User: The target is a bacterial HTH HARE-type domain-containing protein.

Target sequence: MYAKTEAAYLILKDYKKPLHVREIIRIALANGMFETKGKTPELSLSASIYSENKLRTQKGESLRFCRIGKETWGLIEWGLEPIKPKVSKWVRRG

Starting nanobody, numbered sequentially along the chain: QVQLQESGGGLVQPGGSLRLSCAASGTTISNSYLGWYRQAPGKERELVASISDGDGKWYAESVEGRFTISRDNVKNTLYLQMNSLKPEDTAMYYCRDGKTGSWGQGTQVTVSS

Predicted starting complex, target first:
Amino acid sequence: MYAKTEAAYLILKDYKKPLHVREIIRIALANGMFETKGKTPELSLSASIYSENKLRTQKGESLRFCRIGKETWGLIEWGLEPIKPKVSKWVRRG
Amino acid sequence: QVQLQESGGGLVQPGGSLRLSCAASGTTISNSYLGWYRQAPGKERELVASISDGDGKWYAESVEGRFTISRDNVKNTLYLQMNSLKPEDTAMYYCRDGKTGSWGQGTQVTVSS
């Protein structure tokens, strides 16, 4: 049994492409990586990913997940970062 | 020194096709995650297609079924075949090598009658 964000990380790393949260859940359930009894598994997975990102930011740690599109996630380690980053990443003041 | 150079943009009519190229030097693209991005006037740059180091491919919903990403490891070149072009595809197109974080200068695609 995996924490939701560990399952998501392993699945994304194995599939090597951005995945919609619905697909991450389908793969995780099919492989017995976690169980869901909730009525909103996509919302729960998304919330878990946002919580990890927030916690790592607070601790000064590198993030693992980046949002590629609506409900679609990829890994920062791929270098395919979203174009709408916070100002500090893509904007240089001279 | 890593350099990426896009080409193949131009003016086309709706329904037309273009093939963009991104020639790389100073790095080998065969083991990189690569992406095509586009930026329309007044909008943020967005990822439209990616290809993994294992040739896994991903497309944004707005281009799925119309665009095809590929690479030629012998020519060290990334491609984007764009079919059934729409005015909404009008943008500057950029390639990115995720390993080096490098960007090209871009190539303009304009779709209008």
């Amino acid at each position: 049994m995996y924490a939701k964000t560990e399952a998501a990380y392993l699945i994304l790393k194995d599939y090597k492409k951005p995945l919609h949260v619905r697909e991450i859940i389908r793969i995780a359930l099919a492989n017995g990586m976690f169980e869901t009894k909730g009525k909103t598994p996509e919302l729960s997975l998304s919330a878990s990913i946002y919580s990890e990102n927030k916690l790592r930011t607070q601790k000064g740690e590198s993030l693992r997940f980046c949002r590629i599109g609506k409900e679609t996630w990829g890994l920062i380690e791929w270098g395919l970062e979203p174009i709408k980053p916070k100002v500090s990443k893509w904007v240089r003041r001279g | 020194q890593v350099q990426l150079q896009e080409s193949g943009g131009g003016l086309v009519q709706p329904g037309g096709s273009l093939r963009l190229s991104c020639a790389a030097s100073g790095t080998t693209i065969s083991n990189s995650y690569l992406g095509w991005y586009r930026q329309a006037p007044g909008k943020e740059r967005e990822l439209v297609a990616s290809i993994s180091d294992g040739d896994g491919k991903w497309y944004a919903e707005s281009v799925e079924g119309r665009f095809t990403i590929s690479r030629d490891n012998v020519k060290n070149t990334l491609y984007l075949q764009m079919n059934s072009l729409k005015p909404e595809d009008t943008a500057m197109y950029y390639c990115r090598d995720g390993k080096t974080g490098s960007w090209g200068q871009g190539t303009q695609v304009t779709v209008s009658s």

All structures and binding outcomes here are computed predictions, with no experiments behind them.

The first round is Gly98Ser in the binder's CDR3, where the glycine just grazes target Trp78 and Gly79. Is the mutation enhancing, neutral or detrimental to affinity?

Expert: It is predicted to be strongly detrimental, so the starting nanobody remains the working design. The variant has no reliable bound arrangement. Possibly the loop needs glycine's backbone freedom, or passes too close to the target to fit a side chain.

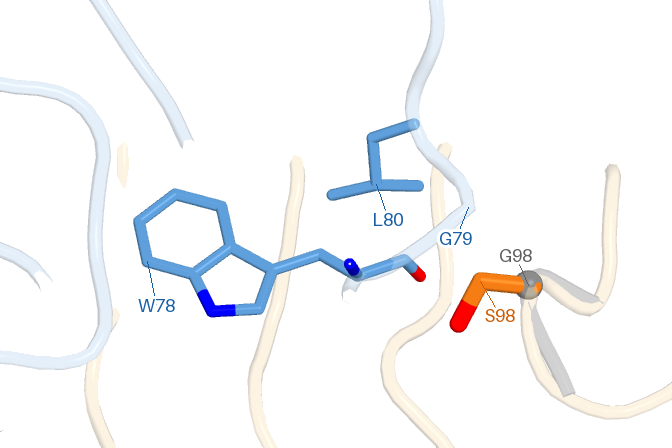
Gly98Ser is overlaid on the earlier pose, with the old residue gray, the new one orange, and target Trp78, Gly79 and Leu80 blue. Here and below, any dashes link polar atoms that lie close in one sampled model; the description keeps to bonds found in a majority of the models.

User: Binder Tyr33, in CDR1, rests against target Lys16, Trp78 and Leu80 and hydrogen-bonds to Trp78. How does Tyr33Val affect complex formation?

Expert: Complex formation is predicted to be heavily disfavoured, and the tyrosine stays. No convincing complex emerges. A short, branched valine probably cannot span the three target residues that the aromatic ring reaches.

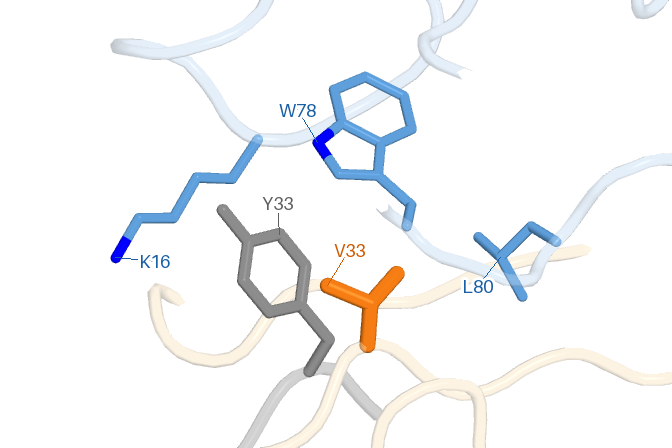
Tyr33Val is shown with target Lys16, Trp78 and Leu80.

User: In the binder's CDR2, Ser52 lies against target Lys16. What does Ser52Arg do to binding?

Expert: It sharply weakens predicted binding and is dropped. The binder can no longer be placed with confidence. Arginine brings both bulk and positive charge next to a lysine, and either could be responsible.

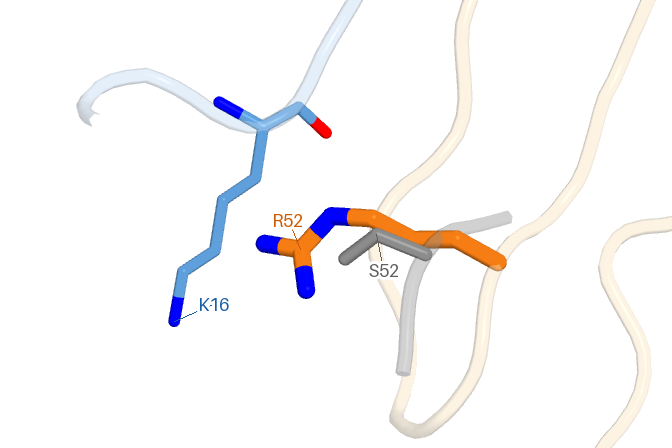
Ser52Arg is shown beside target Lys16.

User: This round pairs Tyr33Trp with Gly54Asp. Binder Tyr33 touches target Lys16, Trp78 and Leu80, while Gly54 in CDR2 has no stable contact. Does the pair improve complementarity?

Expert: Yes, modelled binding improves, and both mutations enter the working design. Trp33 covers the same three target residues, without the hydrogen bond to Trp78. Asp54 meets target Lys16 and forms a salt bridge with it. Binder Ser50 also gains contact with target Leu80, while Ser52 eases away from Lys16. A broader ring and a complementary charge could each help, but they arrive together, so neither can take the credit alone.

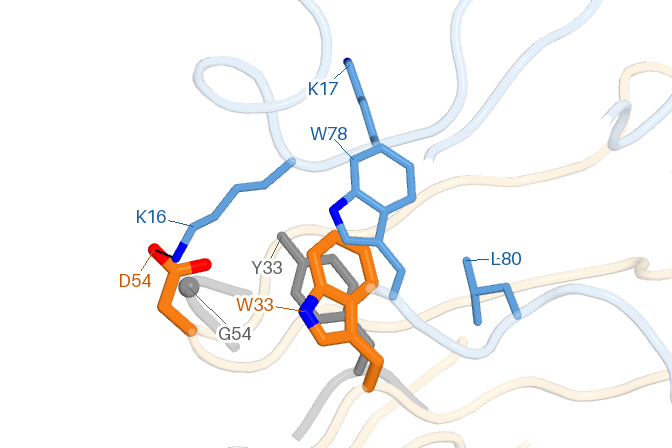
Tyr33Trp and Gly54Asp appear with target Lys16, Lys17, Trp78 and Leu80.

User: Binder Gly101, in CDR3, makes no lasting contact with the target. Is Gly101Arg harmful or helpful to the complex?

Expert: Very helpful, according to the prediction, and it is carried forward. Arg101 hydrogen-bonds to the backbone of target Ile76, lies against Gly79 and forms a salt bridge with Glu81. Binder Arg96 now pairs with Glu81 too. Framework residues Tyr37 and Glu44 reach target Leu80 and Ile83 respectively, while binder Ser50 loosens from Leu80. Arginine seems to suit this site because its long chain carries a positive, hydrogen-bonding tip to both an acidic side chain and exposed backbone.

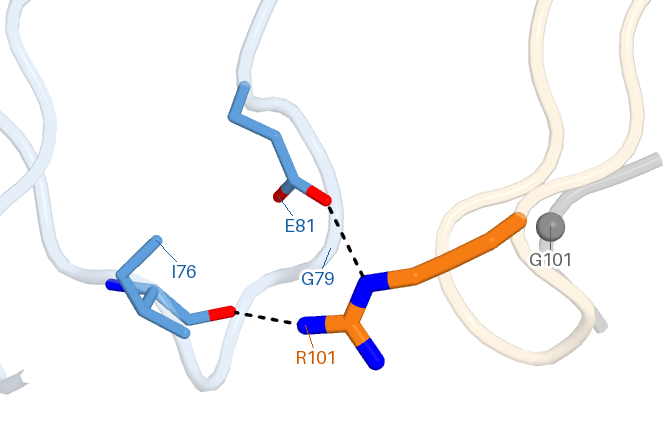
Gly101Arg is shown with target Ile76, Gly79 and Glu81.

User: Binder Ser52 now only brushes target Lys16. Would you class Ser52Trp as enhancing, neutral or detrimental?

Expert: Severely detrimental to predicted affinity, so the serine stays. No dependable binding geometry is found. Since uncharged tryptophan fares as poorly as arginine, limited room looks like the shared problem.

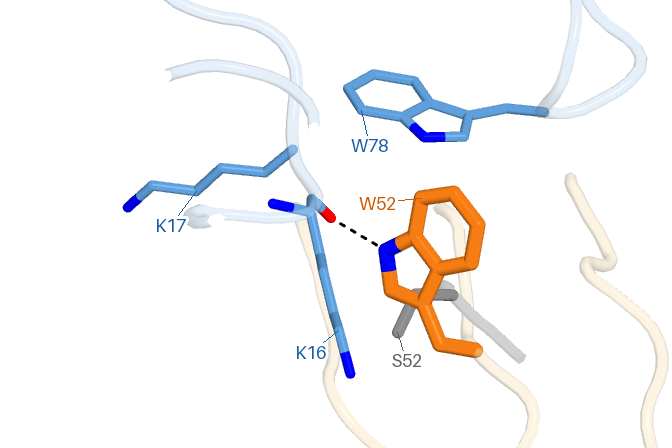
Ser52Trp is shown with target Lys16, Lys17 and Trp78.

User: Gly56, in the binder's CDR2, has no regular partner on the target. What outcome do you predict for Gly56Val?

Expert: Complex formation is predicted to be favoured, and Val56 joins the working design. It settles against target Lys16 and Lys17, although binder Glu44 loses contact with target Ile83. Lysine has a long hydrocarbon stem beneath its charge, which plausibly gives a small hydrophobic side chain a surface to cover.

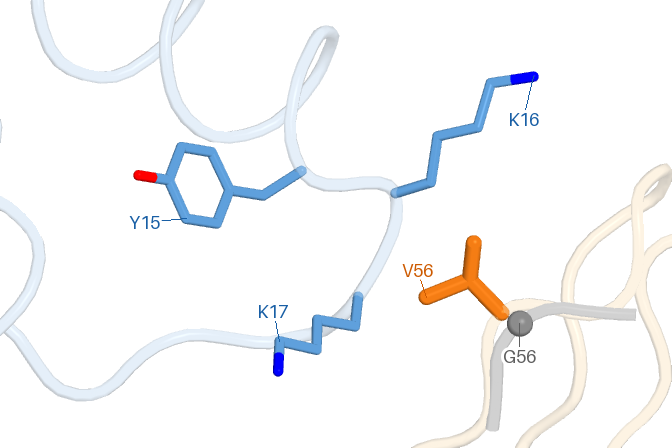
Gly56Val appears with target Tyr15, Lys16 and Lys17.

User: Binder Leu34, in CDR1, has only marginal contact with target Leu80. What does Leu34Val do to binding?

Expert: Nothing notable; predicted binding holds steady, and the leucine is retained. Valine is just as marginal to Leu80, so shortening this side chain appears to change little that the target encounters.

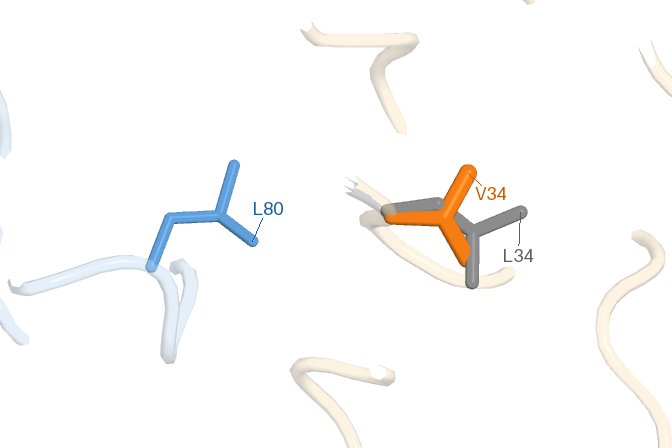
Leu34Val is shown with target Leu80.

User: Binder Trp33 sits against target Lys16, Trp78 and Leu80. Does Trp33Phe improve the fit at the interface?

Expert: No, computed binding is essentially unchanged, and the working design keeps tryptophan. Phenylalanine reaches the same three residues. Taken with the tyrosine and valine results, this suggests that the position needs an aromatic ring, and that the ring need not donate a hydrogen bond.

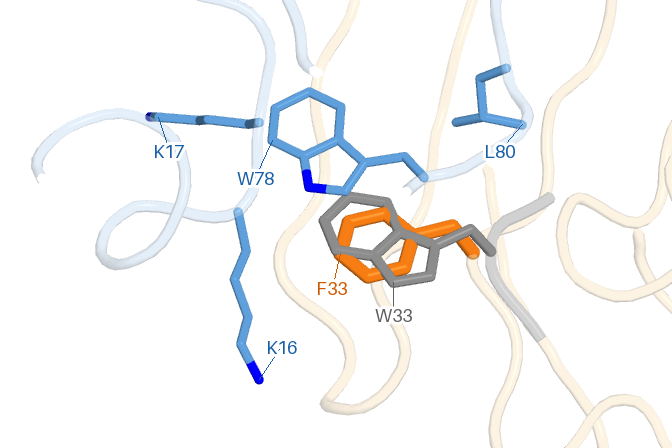
Trp33Phe is shown among target Lys16, Lys17, Trp78 and Leu80.

User: Asp53, in the binder's CDR2, forms a salt bridge with target Lys16. Is Asp53Asn harmful or helpful?

Expert: Neither; the prediction is roughly neutral, and Asp53 stays. The uncharged asparagine loses the salt bridge and only skims Lys16. That bridge seems dispensable, perhaps because an exposed charge pair gains little over interacting with water.

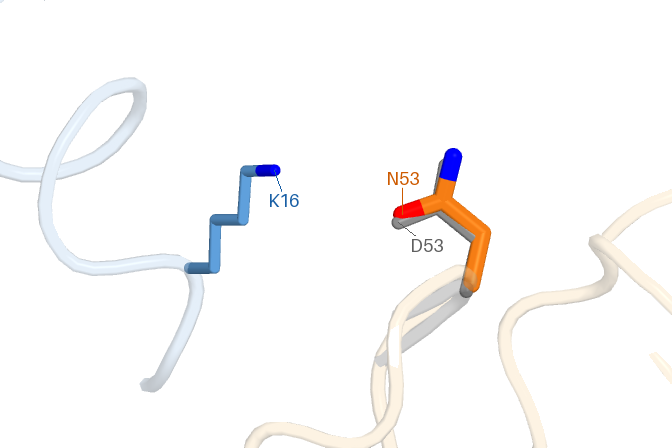
Asp53Asn is shown beside target Lys16.

User: Binder Arg101 engages the target's Ile76 backbone, Gly79 and Glu81. How would you classify the effect of Arg101Pro on affinity?

Expert: Detrimental in the prediction, so arginine is kept. Proline holds no consistent contact with the target. It lacks the reach, charge and hydrogen-bond donors of arginine, which probably explains the loss.

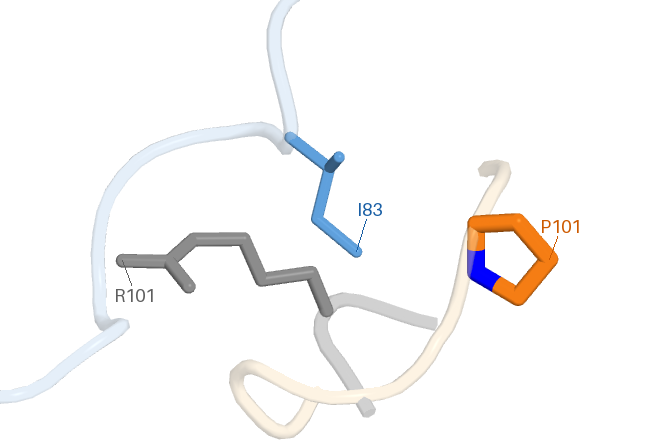
Arg101Pro is shown with target Ile83, the earlier binder being overlaid on the new pose.

User: Next, Ser50Tyr comes with Arg101Val. Binder Ser50, in CDR2, lightly touches target Pro18 and Leu80, and Arg101 holds target Ile76, Gly79 and Glu81. What happens to complex formation?

Expert: It is predicted to be strongly disfavoured, and neither mutation is adopted. There is no trustworthy bound structure to inspect. Valine cannot reproduce arginine's polar interactions, and tyrosine may crowd the interface, but this round cannot separate the two effects.

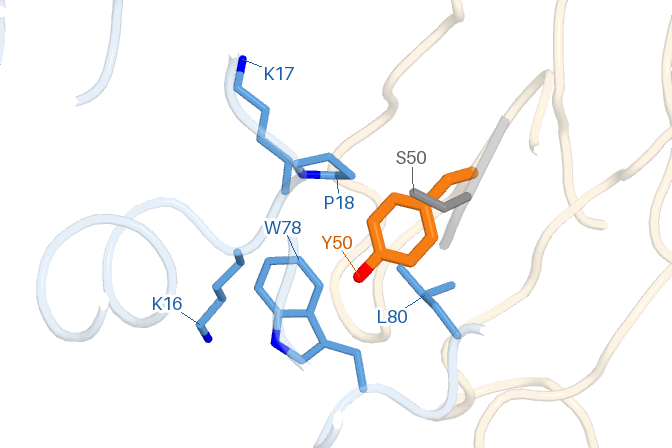
Ser50Tyr appears with target Lys16, Lys17, Pro18, Trp78 and Leu80.

User: Binder Asp54 contacts target Lys16 through packing and a salt bridge, while Gly98 skirts target Trp78, Gly79 and Leu80. What do Asp54Gly and Gly98Asp together do to binding?

Expert: They greatly weaken predicted binding, and both are discarded. The variant finds no well-defined position on the target. Position 98 is the likelier culprit, since serine alone is damaging there and the starting design forms a modelled complex with Gly54. Even so, either mutation could contribute.

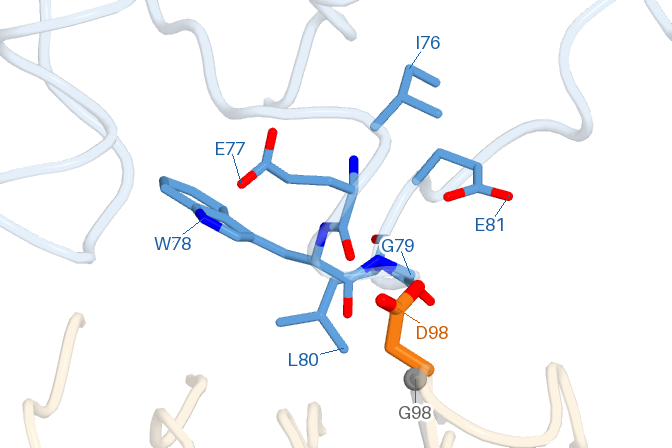
Gly98Asp is overlaid on the earlier pose beside the target stretch from Ile76 to Glu81.

User: Binder Ser50 is only just within reach of target Pro18 and Leu80. Does Ser50Gly improve complementarity?

Expert: No, modelled binding worsens markedly, so the serine remains. Gly50 has no stable contact, and the surrounding interface shifts. Binder Trp33 trades its packing against target Lys16 for a hydrogen bond to that residue's backbone and contact with Pro18. Binder Tyr37 loses a hydrogen bond to the target's Leu80 backbone, Asp53 loses its salt bridge, and framework Trp103 meets target Glu81. Serine may therefore support the shape of the binding surface despite touching so little itself.

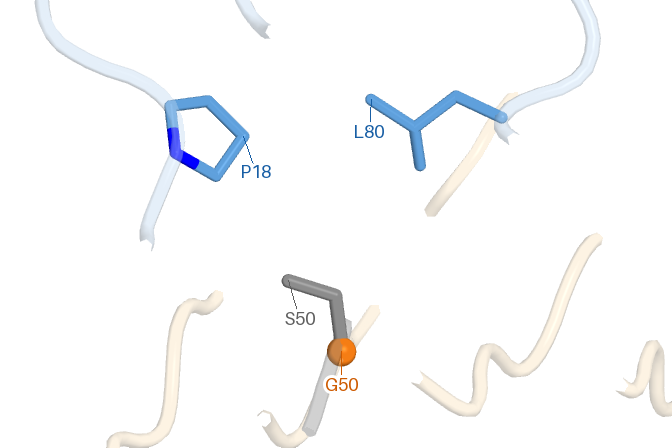
Ser50Gly is shown with target Pro18 and Leu80.

User: Lys57, in the binder's CDR2, makes glancing contact with target Lys17. Is Lys57Glu harmful or helpful to the complex?

Expert: Neither; it is expected to be about neutral and is not taken up. Glu57 also merely grazes Lys17, forming no salt bridge. Reversing a charge near a lysine sounds attractive, but these side chains are probably too far apart to benefit.

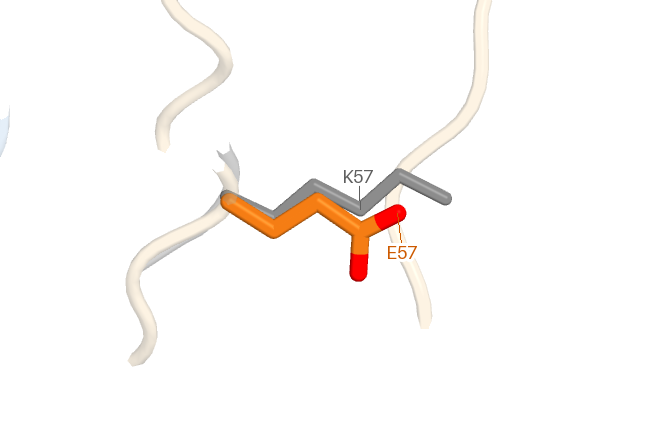
Lys57Glu is shown with no target residue close enough to be drawn.

User: Binder Asp54 lies against target Lys16 and pairs with its charge. Is Asp54Gln enhancing, neutral or detrimental?

Expert: Neutral for predicted affinity, and aspartate stays. Glutamine still rests on Lys16, but the salt bridges from binder positions 53 and 54 both disappear. This suggests that fitting around the lysine matters more than neutralising it.

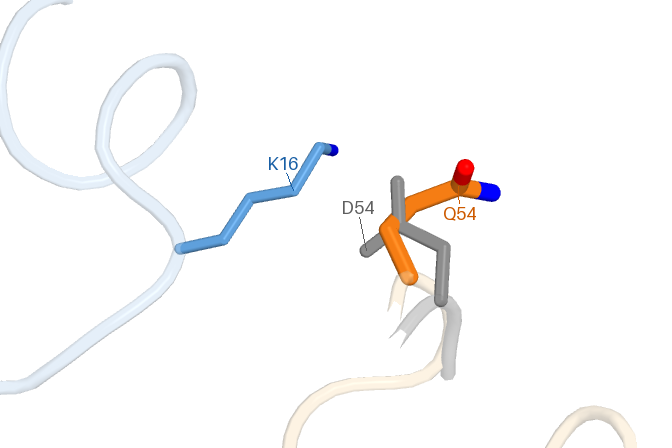
Asp54Gln is shown beside target Lys16.

User: From that same Asp54, with its packing and salt bridge to target Lys16, what do you predict for Asp54Tyr?

Expert: Complex formation is predicted to be much less favourable, and the working design is unchanged. Tyr54 still touches Lys16, but binder Asp53 loses its bridge, Trp33 leaves target Leu80, and Tyr37 moves its hydrogen bond from the target's Leu80 backbone to that of Glu81, also packing there. Binder Trp58 gains a hydrogen bond to the backbone of target Pro18. Because glutamine gives up the charge harmlessly, the likely cause is the bulky ring shifting how the binder sits.

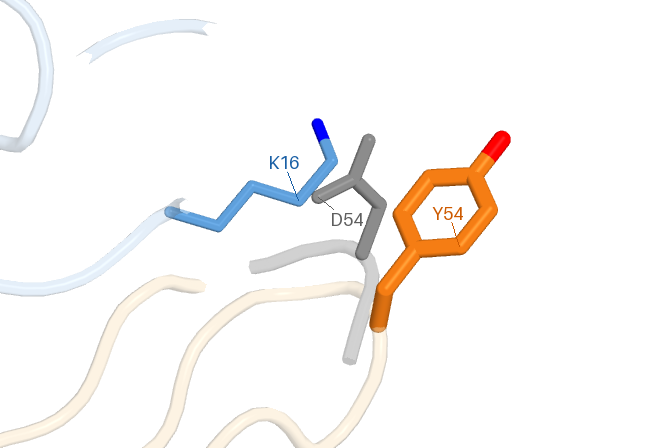
Asp54Tyr is shown beside target Lys16.

User: Trp58, in the binder's CDR2, lies across target Lys17, Pro18 and Ile68. What does Trp58Ile do to binding?

Expert: It weakens computed binding drastically, so tryptophan is retained. The variant yields no credible complex. Being hydrophobic is apparently not enough here, as isoleucine lacks the broad, flat ring that spans the target's loop and its Ile68 strand.

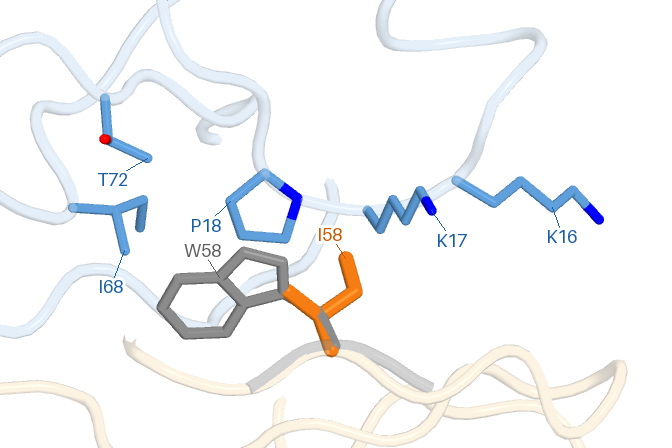
Trp58Ile is overlaid on the earlier pose with target Lys16, Lys17, Pro18, Ile68 and Thr72.

User: In the working design, binder Ser52 again rests against target Lys16. Does Ser52Tyr improve complementarity?

Expert: No, predicted binding worsens, and the serine stays. Tyr52 touches Lys16, but binder Asp53 and Asp54 lose their salt bridges to it, and Asp54 loses its packing too. The ring probably displaces its neighbours from the lysine, consistent with the crowding inferred for arginine and tryptophan.

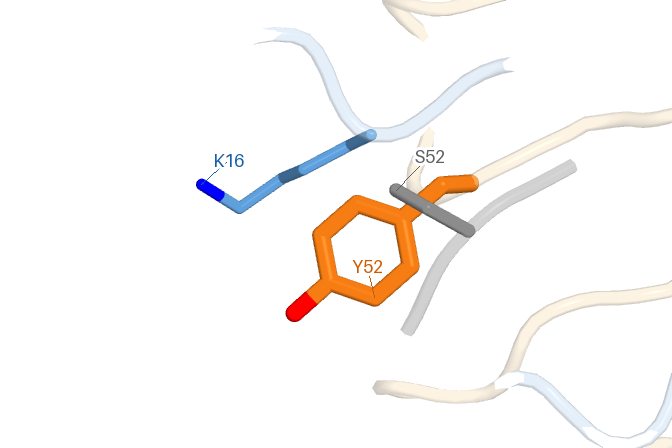
Ser52Tyr is shown beside target Lys16.

User: Which design comes out best overall?

Expert: The one carrying Tyr33Trp, Gly54Asp, Gly56Val and Gly101Arg. Its predicted binding is far better than that of the starting nanobody, and its interface is modelled with confidence.

Final sequence: QVQLQESGGGLVQPGGSLRLSCAASGTTISNSWLGWYRQAPGKERELVASISDDDVKWYAESVEGRFTISRDNVKNTLYLQMNSLKPEDTAMYYCRDGKTRSWGQGTQVTVSS

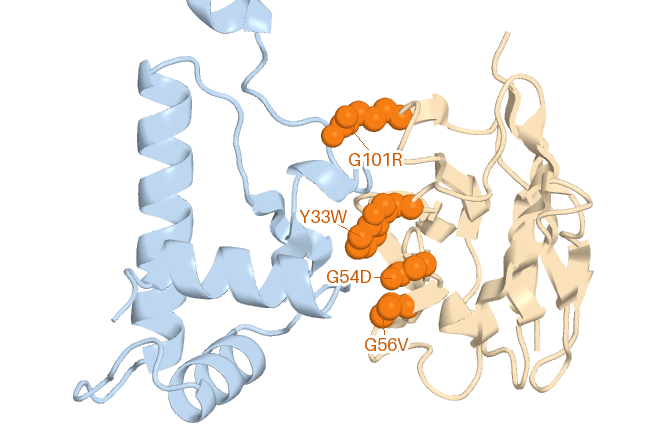
The whole final complex shows the target in pale blue and the binder in pale orange, with side chains that differ from the start as orange spheres.

User: What does this target want from a binder?

Expert: The predictions favour a binder that joins two target patches, Lys16 to Pro18 and Ile76 to Glu81. An aromatic ring at binder position 33 links them, while Trp58 covers target Lys17, Pro18 and Ile68, with framework Leu47 also on Ile68. Along the second patch, they favour Arg101, which joins binder Arg96 in pairing with Glu81 and hydrogen-bonding to target backbone. Framework Tyr37 adds packing and a backbone hydrogen bond at target Leu80.

Around target Lys16, they favour modest side chains that fit closely: valine at binder position 56, serine at 52, aspartate or asparagine at 53, and aspartate or glutamine at 54. The salt bridges there appear optional.

The changes to avoid, on these predictions, are bulky residues at binder position 52, tyrosine at 54, removing the serine at 50, adding a side chain to Gly98, giving up Arg101, and replacing the rings at 33 or 58 with smaller aliphatic side chains.